Engineer: How does a small protein grip a site where greasy side chains lie among charged ones and exposed backbone, when every polar group it buries must give up water? Our target is a DUF2442 domain-containing protein from Salinibacter, possibly just one domain of it.

The target sequence is: MSQTKQRKPRLTRQMLEDELDRARIRRVNVTEDMLTLYLEDGRVVGMPTVWSPRLSKASEAERQNYDIIGHGAGLHWPDLDEHVSVRSILLGRQSAERASEAGTNER

The starting minibinder, 64 residues long, is: MWRRVKDGQIWVLSKNEDGDYQFSPLFGGIEFTVLPIKADWTEEEAKEQFEIFLELREEIAEEQ

Backbone model:
């Protein structure tokens, strides 16, 4: 039929979206320097806390006071009003606050 | 190991312990897997897919 040359799997947008949507937090470890997520599929992903000015400036008590929300899709720190999603960490995005703080704060 | 810098972040193309290519960000010298794909890519094909990944990532991030 289709005489396709063996096309090796290629990354598509749908494949990436599926990977992003499948990820779920099983456990979390928060330190002064690092937010580490242990995912249900065995992956370990994370971000440095300096990417979130709120986490970086938090006390130890505030930093440890988090909830895993959305059945493992994200984290919420009520004392800081901070959210971090697994999706954003997998995408590798900096928070808008860190980008503003590190870049030009011209006003 | 092959690296690209995007949005002030280092992205890495590497092989994992099973010999599959993976794409991951680098944080303070710690690598972790974002998207392992089981595929019989040559090195050149893996580099091409890595560039596609970086573009797709950016598109998705801009839509969020």
């Amino acid at each position: 039929m289709s005489q396709t040359k063996q096309r090796k799997p290629r990354l598509t947008r749908q494949m990436l979206e599926d990977e992003l949507d499948r990820a779920r937090i099983r456990r979390v470890n928060v330190t002064e320097d690092m937010l580490t997520l242990y995912l249900e599929d065995g992956r370990v992903v994370g971000m440095p806390t300096v990417w979130s000015p709120r986490l970086s400036k938090a006390s130890e008590a505030e930093r440890q006071n988090y909830d895993i929300i959305g059945h493992g899709a994200g984290l919420h720190w009520p004392d800081l009003d901070e959210h971090v999603s697994v999706r954003s960490i997998l995408l590798g995005r900096q928070s808008a606050e860190r980008a503003s703080e590190a870049g030009t704060n011209e006003r | 190991m092959w690296r690209r810098v995007k949005d002030g972040q280092i992205w890495v193309l590497s092989k994992n312990e099973d010999g599959d290519y993976q794409f991951s960000p680098l944080f303070g010298g710690i690598e972790f897997t974002v998207l392992p794909i089981k595929a019989d890519w040559t090195e050149e094909e893996a580099k091409e897919q890595f560039e596609i990944f970086l573009e797709l990532r950016e598109e998705i991030a801009e839509e969020q």

Analyst: All the structures and binding changes here come from computation, with no measurement behind them. Each mutant is compared with the baseline, the best design up to that point. Substitutions are always in the binder.

Engineer: What does Pro25Gln do, in the third strand?

Analyst: Predicted affinity rises, and this mutant becomes the baseline. Proline has no lasting target contact, and glutamine only brushes the target's Gly46, Trp51, Ile89 and Gly92. Those contacts explain little, but replacing proline restores a backbone NH, which may suit the strand.

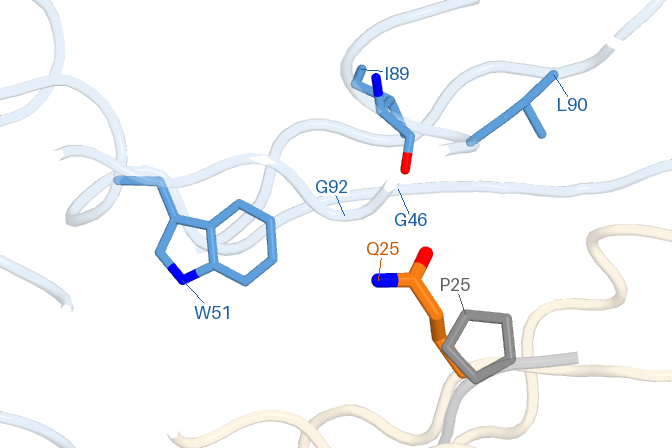
Pro25Gln, with the old side chain gray, the new one orange, and target residues Gly46, Trp51, Ile89, Leu90 and Gly92 blue. Only one of the repeated predictions is pictured each time, with dashes for its possible hydrogen bonds; the text follows the consensus of the predictions, so the two can differ.

Engineer: What about Gln9Asp and Thr33Phe in the strands, with Lys38Ala in a loop and Glu45Thr in the helix?

Analyst: Predicted affinity falls. Binder Gln9 rests against the target's Trp51 and hydrogen-bonds to its Gly92 backbone, whereas aspartate meets target Arg93 instead. The other new residues make no stable contacts. The binder shifts, and its Phe32 leaves target Val44 and Val45, but no single substitution can be blamed.

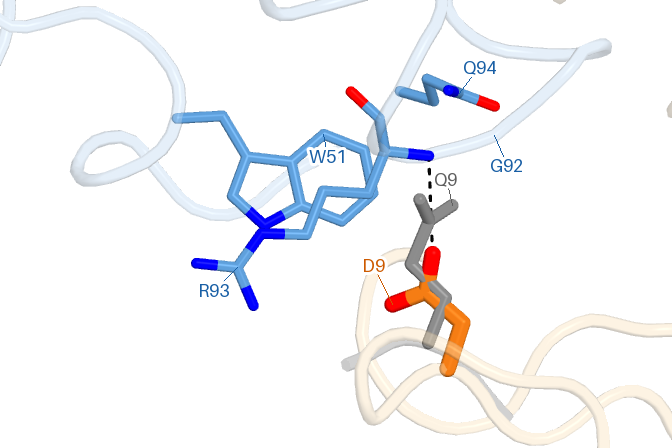
Gln9Asp beside target Trp51, Gly92 and Arg93.

Engineer: And Leu56Gln, in the helix?

Analyst: It lowers predicted affinity. Leucine lies against target Leu11, Thr12 and Arg13. Glutamine keeps the Arg13 contact and hydrogen-bonds to the Leu11 backbone, which apparently does not repay the lost nonpolar packing.

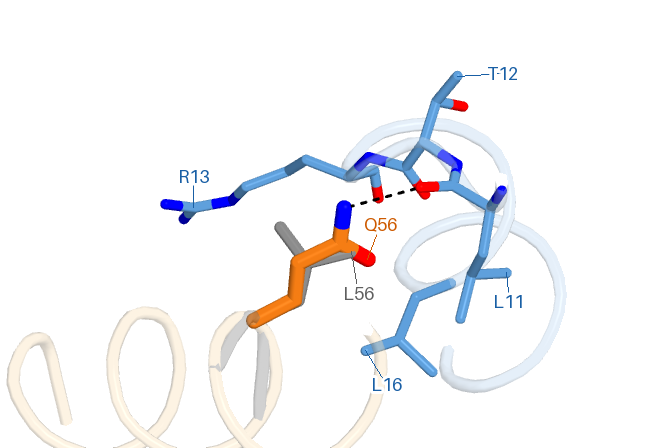
Leu56Gln among target Leu11, Thr12, Arg13 and Leu16.

Engineer: How does Gln9Ser fare, in the second strand?

Analyst: Predicted affinity is about unchanged, so the baseline stays. Serine only grazes target Trp51 and Gly92, giving up glutamine's packing and hydrogen bond. A new bond from binder Gln25 to the target's Ile89 backbone may compensate.

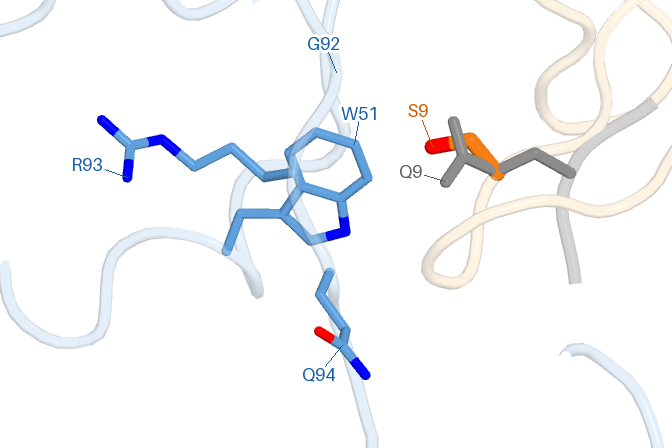
Gln9Ser near target Trp51, Gly92 and Arg93.

Engineer: Along that strand, what happens with Trp11Arg?

Analyst: Predicted affinity drops. Tryptophan covers target Leu91 and Gly92, while arginine hydrogen-bonds to their backbone. The broad ring is probably worth more here than bonds that water can also supply.

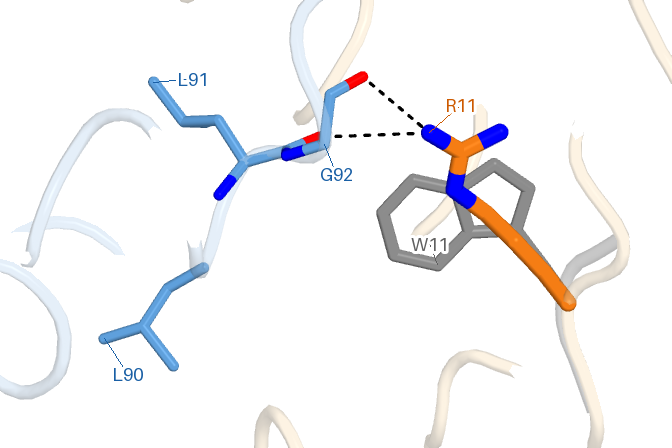
Trp11Arg beside target Leu90, Leu91 and Gly92.

Engineer: What does Leu56Glu do in the helix?

Analyst: Predicted affinity falls. Glutamate retains contact with target Arg13 but loses Leu11 and Thr12. Despite the opposite charges, no salt bridge appears, so packing seems to be surrendered for little return.

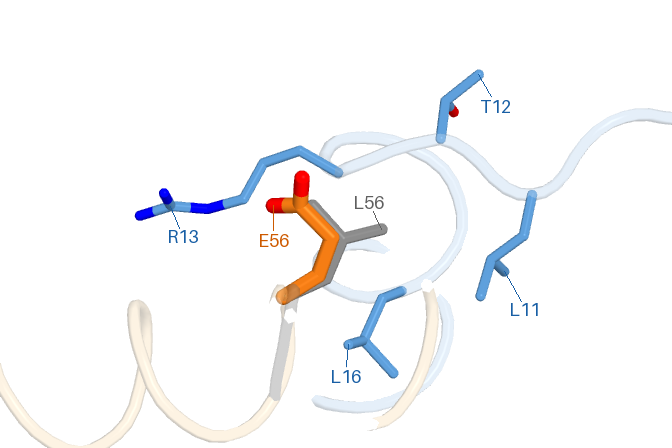
Leu56Glu with target Leu11, Thr12 and Arg13.

Engineer: Suppose Leu35Ala, in the fourth strand, comes with Arg57Met in the helix?

Analyst: Predicted affinity holds roughly level, and neither is kept. Alanine gives up leucine's packing against target Leu11 and Glu19. Methionine loses arginine's hydrogen bond to the target's Leu91 backbone, but still touches that residue and adds its Leu16 and Leu20. Losses and gains may cancel.

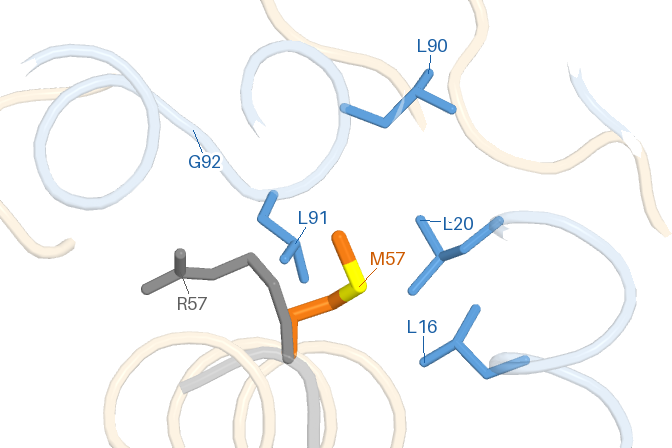
Arg57Met among target Leu16, Leu20 and Leu91.

Engineer: What of Gln9Ala and Phe32Leu in the strands, plus Glu45Asp and Gln49Phe in the helix?

Analyst: Predicted affinity falls sharply, and the binder cannot be placed reliably. In the baseline, Phe32 covers target Met34, Val44, Val45 and Gly46, while binder Gln9 and Gln49 hydrogen-bond to target backbone. Disturbing these together may be too much, but their shares are unknown.

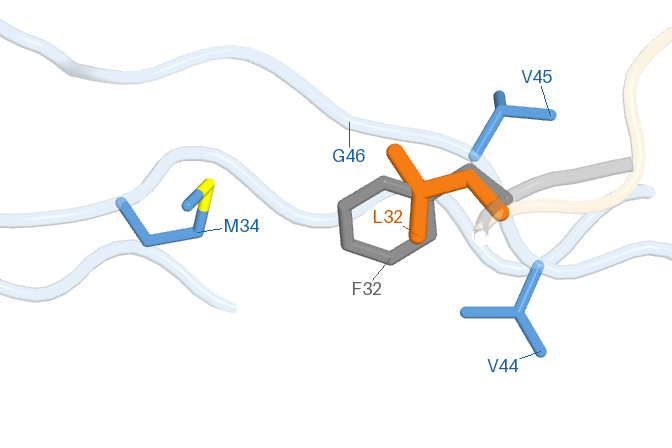
Phe32Leu, laid onto the earlier design's pose, with target Met34, Val44, Val45 and Gly46.

Engineer: And Leu35Ala alone?

Analyst: Predicted affinity goes down. Alanine loses target Leu11 and Glu19 and merely skims Arg43, while binder Gln9 and Phe32 also shed contacts. This suggests that Arg57Met offsets a real cost in the paired mutant.

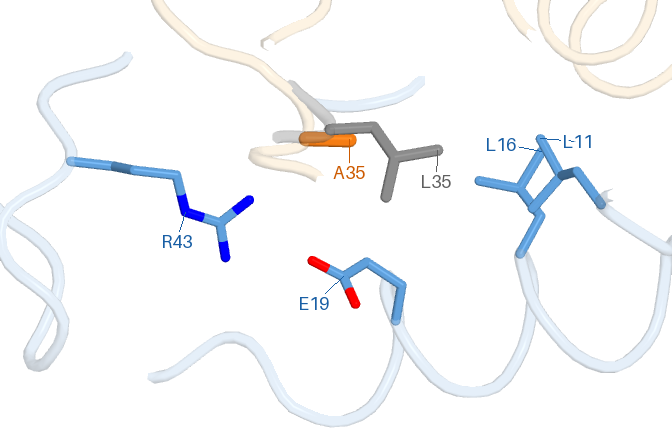
Leu35Ala with target Leu11, Leu16, Glu19 and Arg43.

Engineer: How about Val5Pro in the first strand, with Gln49Arg, Arg57Ile and Glu63Thr in the helix?

Analyst: There is a large fall in predicted affinity. Positions 49 and 57 lose their hydrogen bonds to the backbone of target Leu11 and Leu91, although isoleucine contacts Leu16 and Leu91. At 63, a salt bridge to target Arg13 becomes a hydrogen bond. Proline, with no lasting target contact, might disturb its strand. Any of these could contribute.

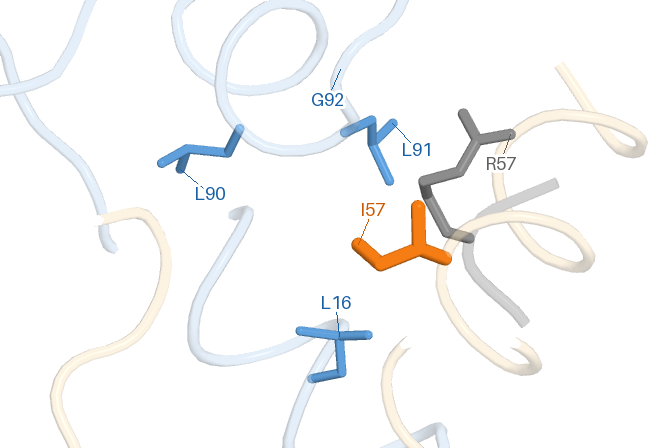
Arg57Ile near target Leu16, Leu91 and Gly92.

Engineer: What do Gln9Ile and Thr33Ala do together in the strands?

Analyst: They raise predicted affinity, and both join the baseline. Isoleucine keeps glutamine's contacts with target Trp51 and Gly92 without the hydrogen bond, while position 33 still only skims target Arg43 through Val45. Binder Gln25 now bonds to the backbone of target Ile89 and Leu90. A nonpolar, strand-favoring residue plausibly suits the tryptophan, though neither substitution is isolated.

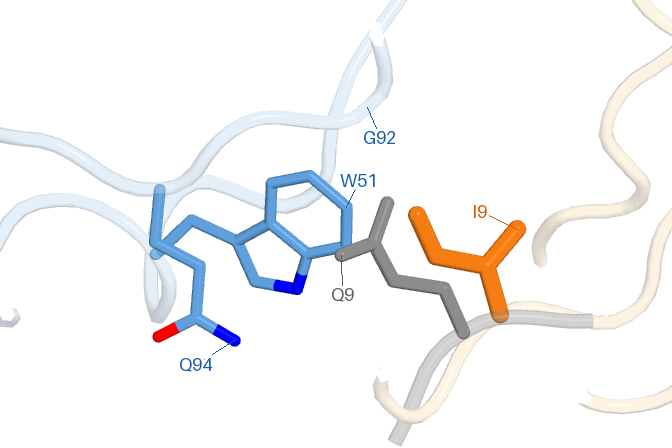
Gln9Ile beside target Trp51, Gly92 and Gln94.

Engineer: And Ala61Leu, near the helix's end?

Analyst: Predicted affinity rises, giving a new baseline. Alanine reaches only target Arg93, whereas leucine also reaches Leu91, probably burying more nonpolar surface. Binder Leu56 also gains contact with target Leu16, and binder Arg57 bonds to the target's Gly92 backbone.

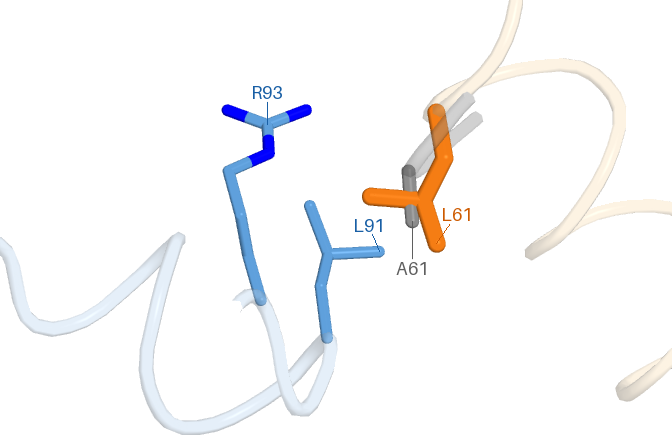
Ala61Leu with target Leu91 and Arg93.

Engineer: What comes of Leu56Val?

Analyst: Predicted affinity declines. Valine holds target Arg13 and Leu16 but loses Leu11 and Thr12. Being nonpolar seems insufficient: leucine reaches farther and generally suits a helix better.

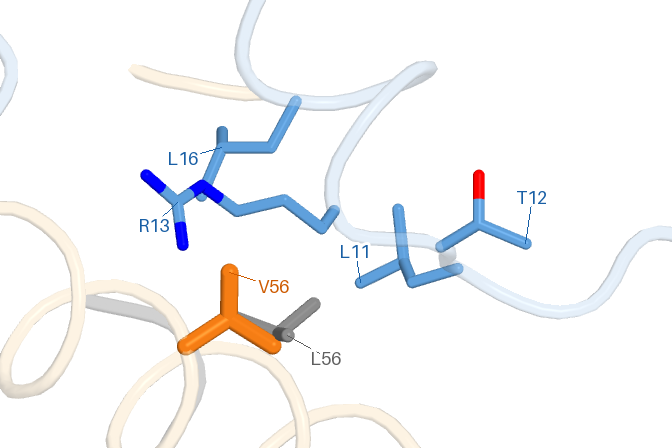
Leu56Val among target Leu11, Thr12, Arg13 and Leu16.

Engineer: One helical turn along, what about Ile60Ala?

Analyst: That lowers predicted affinity. Isoleucine spans target Arg13, Leu16, Glu17 and Leu91, and alanine keeps only Leu91. The larger side chain likely helps by bridging two helical segments of the target.

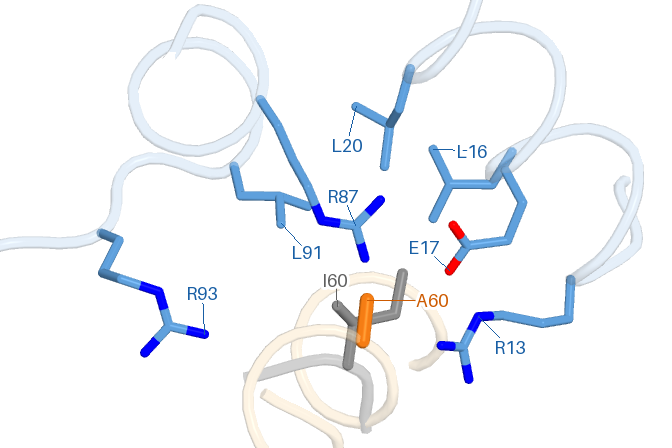
Ile60Ala with target Arg13, Leu16, Glu17 and Leu91.

Engineer: Take Phe27Ser and Phe32Leu in the strands, with Phe53Asn and Leu61Phe in the helix. What follows?

Analyst: Predicted affinity falls steeply, with no trustworthy bound arrangement. The baseline's Phe27 covers target Gly46 through Pro48 and Trp51, its Phe32 covers the adjoining strand surface, and its Phe53 meets target Leu11 and Leu16. Removing these rings probably strips much of the hydrophobic interface, though the bulkier residue at 61 could also matter.

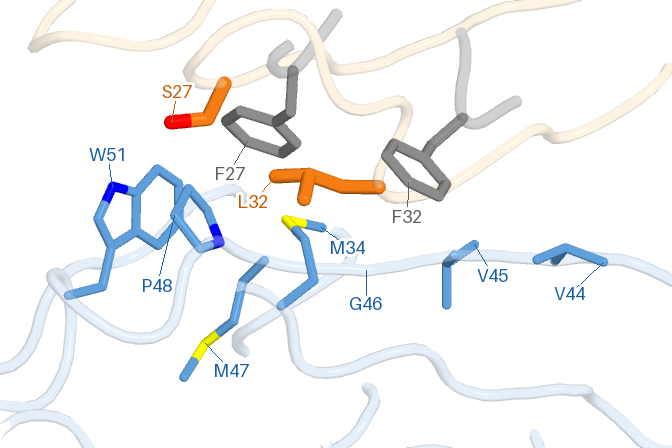
Phe32Leu and Phe27Ser, laid onto the earlier design's pose, with target Met34, Val44 through Pro48, and Trp51.

Engineer: How does Gln25Met do, in the third strand?

Analyst: Predicted affinity falls. Glutamine's amide donates hydrogen bonds to the backbone of target Ile89 and Leu90. Methionine cannot, and makes only glancing contacts, so the polar group appears useful here.

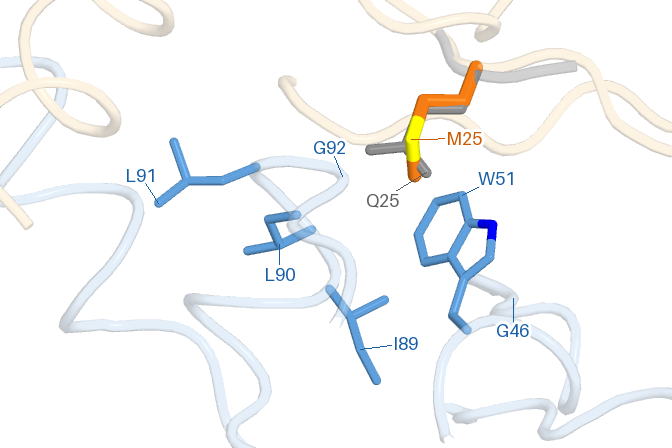
Gln25Met near target Trp51, Ile89 and Leu90.

Engineer: And Leu61Lys, in the helix?

Analyst: It brings predicted affinity down. Lysine keeps target Arg93 but, like the original alanine, misses Leu91, which supports the value of that contact. Its positive charge may also sit poorly beside arginine.

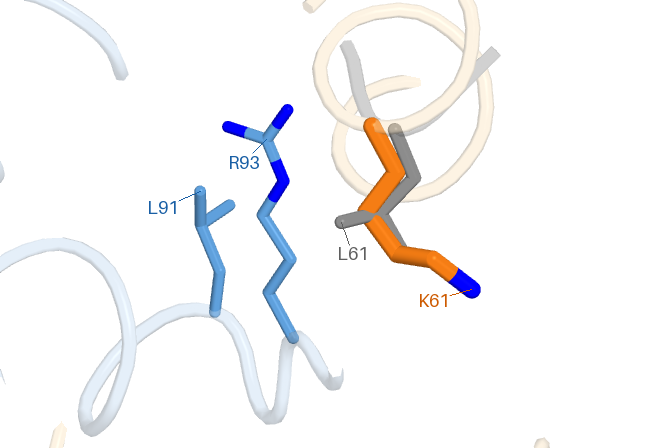
Leu61Lys beside target Leu91 and Arg93.

Engineer: What about Ile9Asp, Phe32His and Leu35Phe in the strands, with Phe53Tyr in the helix?

Analyst: Predicted affinity drops a long way, and the binder shifts. Aspartate loses target Trp51 and Gly92, and histidine leaves the target's Val44 patch for its Pro48 and Trp51. The rings at 35 and 53 keep or extend the old contacts. Polarity at 9 and 32 is a plausible but unproven cause.

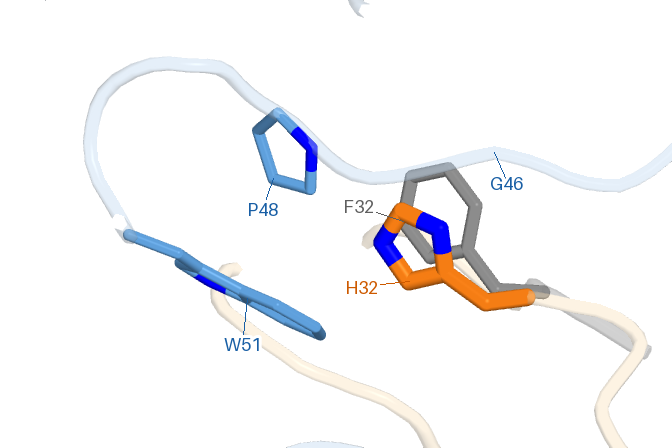
Phe32His, with the old binder laid onto the new pose, near target Gly46, Pro48 and Trp51.

Engineer: What happens with Trp2Tyr and Lys6Val in the first strand, plus Glu44Ala and Glu58Arg in the helix?

Analyst: Predicted affinity rises, and all four are kept. None of these positions holds a target contact before or after, so the contacts do not explain the gain. An effect on the binder's fold or charge is possible.

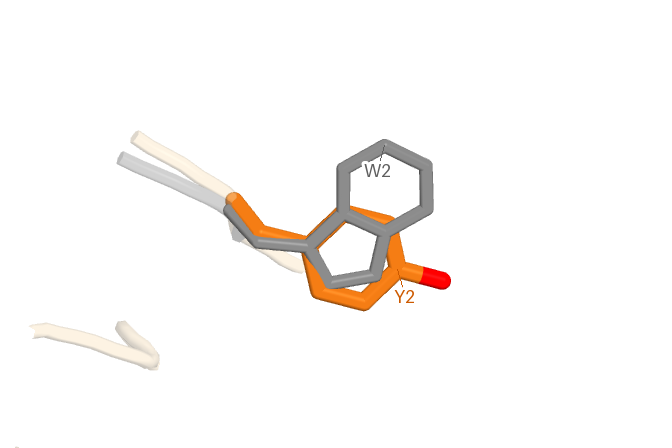
Trp2Tyr, with no target residue close enough to be drawn.

Engineer: Which design is best overall?

Analyst: That mutant, whose predicted affinity is far above the starting design's and whose interface is modelled with confidence. It carries Trp2Tyr, Lys6Val, Gln9Ile, Pro25Gln, Thr33Ala, Glu44Ala, Glu58Arg and Ala61Leu.

Its sequence is: MYRRVVDGIIWVLSKNEDGDYQFSQLFGGIEFAVLPIKADWTEAEAKEQFEIFLELRREILEEQ

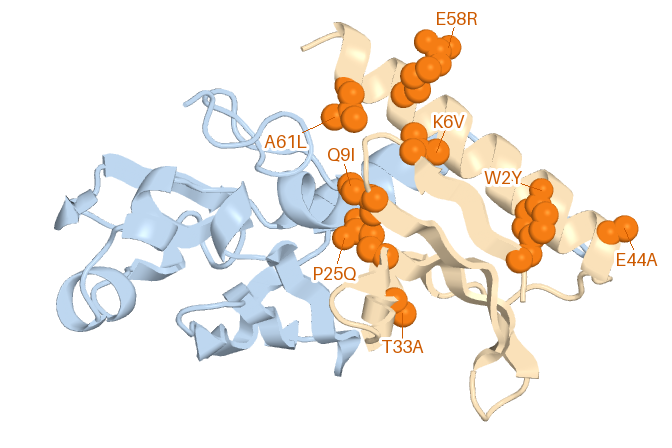
The whole final complex, with the target pale blue, the binder pale orange, and side chains that differ from the start as orange spheres.

Engineer: So what does this target want from a binder?

Analyst: The predictions favor nonpolar side chains with enough reach. On the binder's helix, Leu56, Ile60 and Leu61 together cover the target around its Leu11, Leu16 and Leu91. On the binder's strands, Trp11 supplies a broad ring and Leu35 aliphatic bulk. Binder Ile9, Phe27, Phe32 and Phe53 also look useful, although that evidence comes from combined substitutions.

Polar groups are favored where they have a partner, most clearly binder Gln25 with the target's backbone. The backbone bond from binder Gln49 and the salt bridge from binder Glu63 may help too. The predictions argue against shortening the packing residues at 35, 56 and 60, trading nonpolar contact for polar or charged groups at 11, 56 and 61, and replacing several interface rings at once.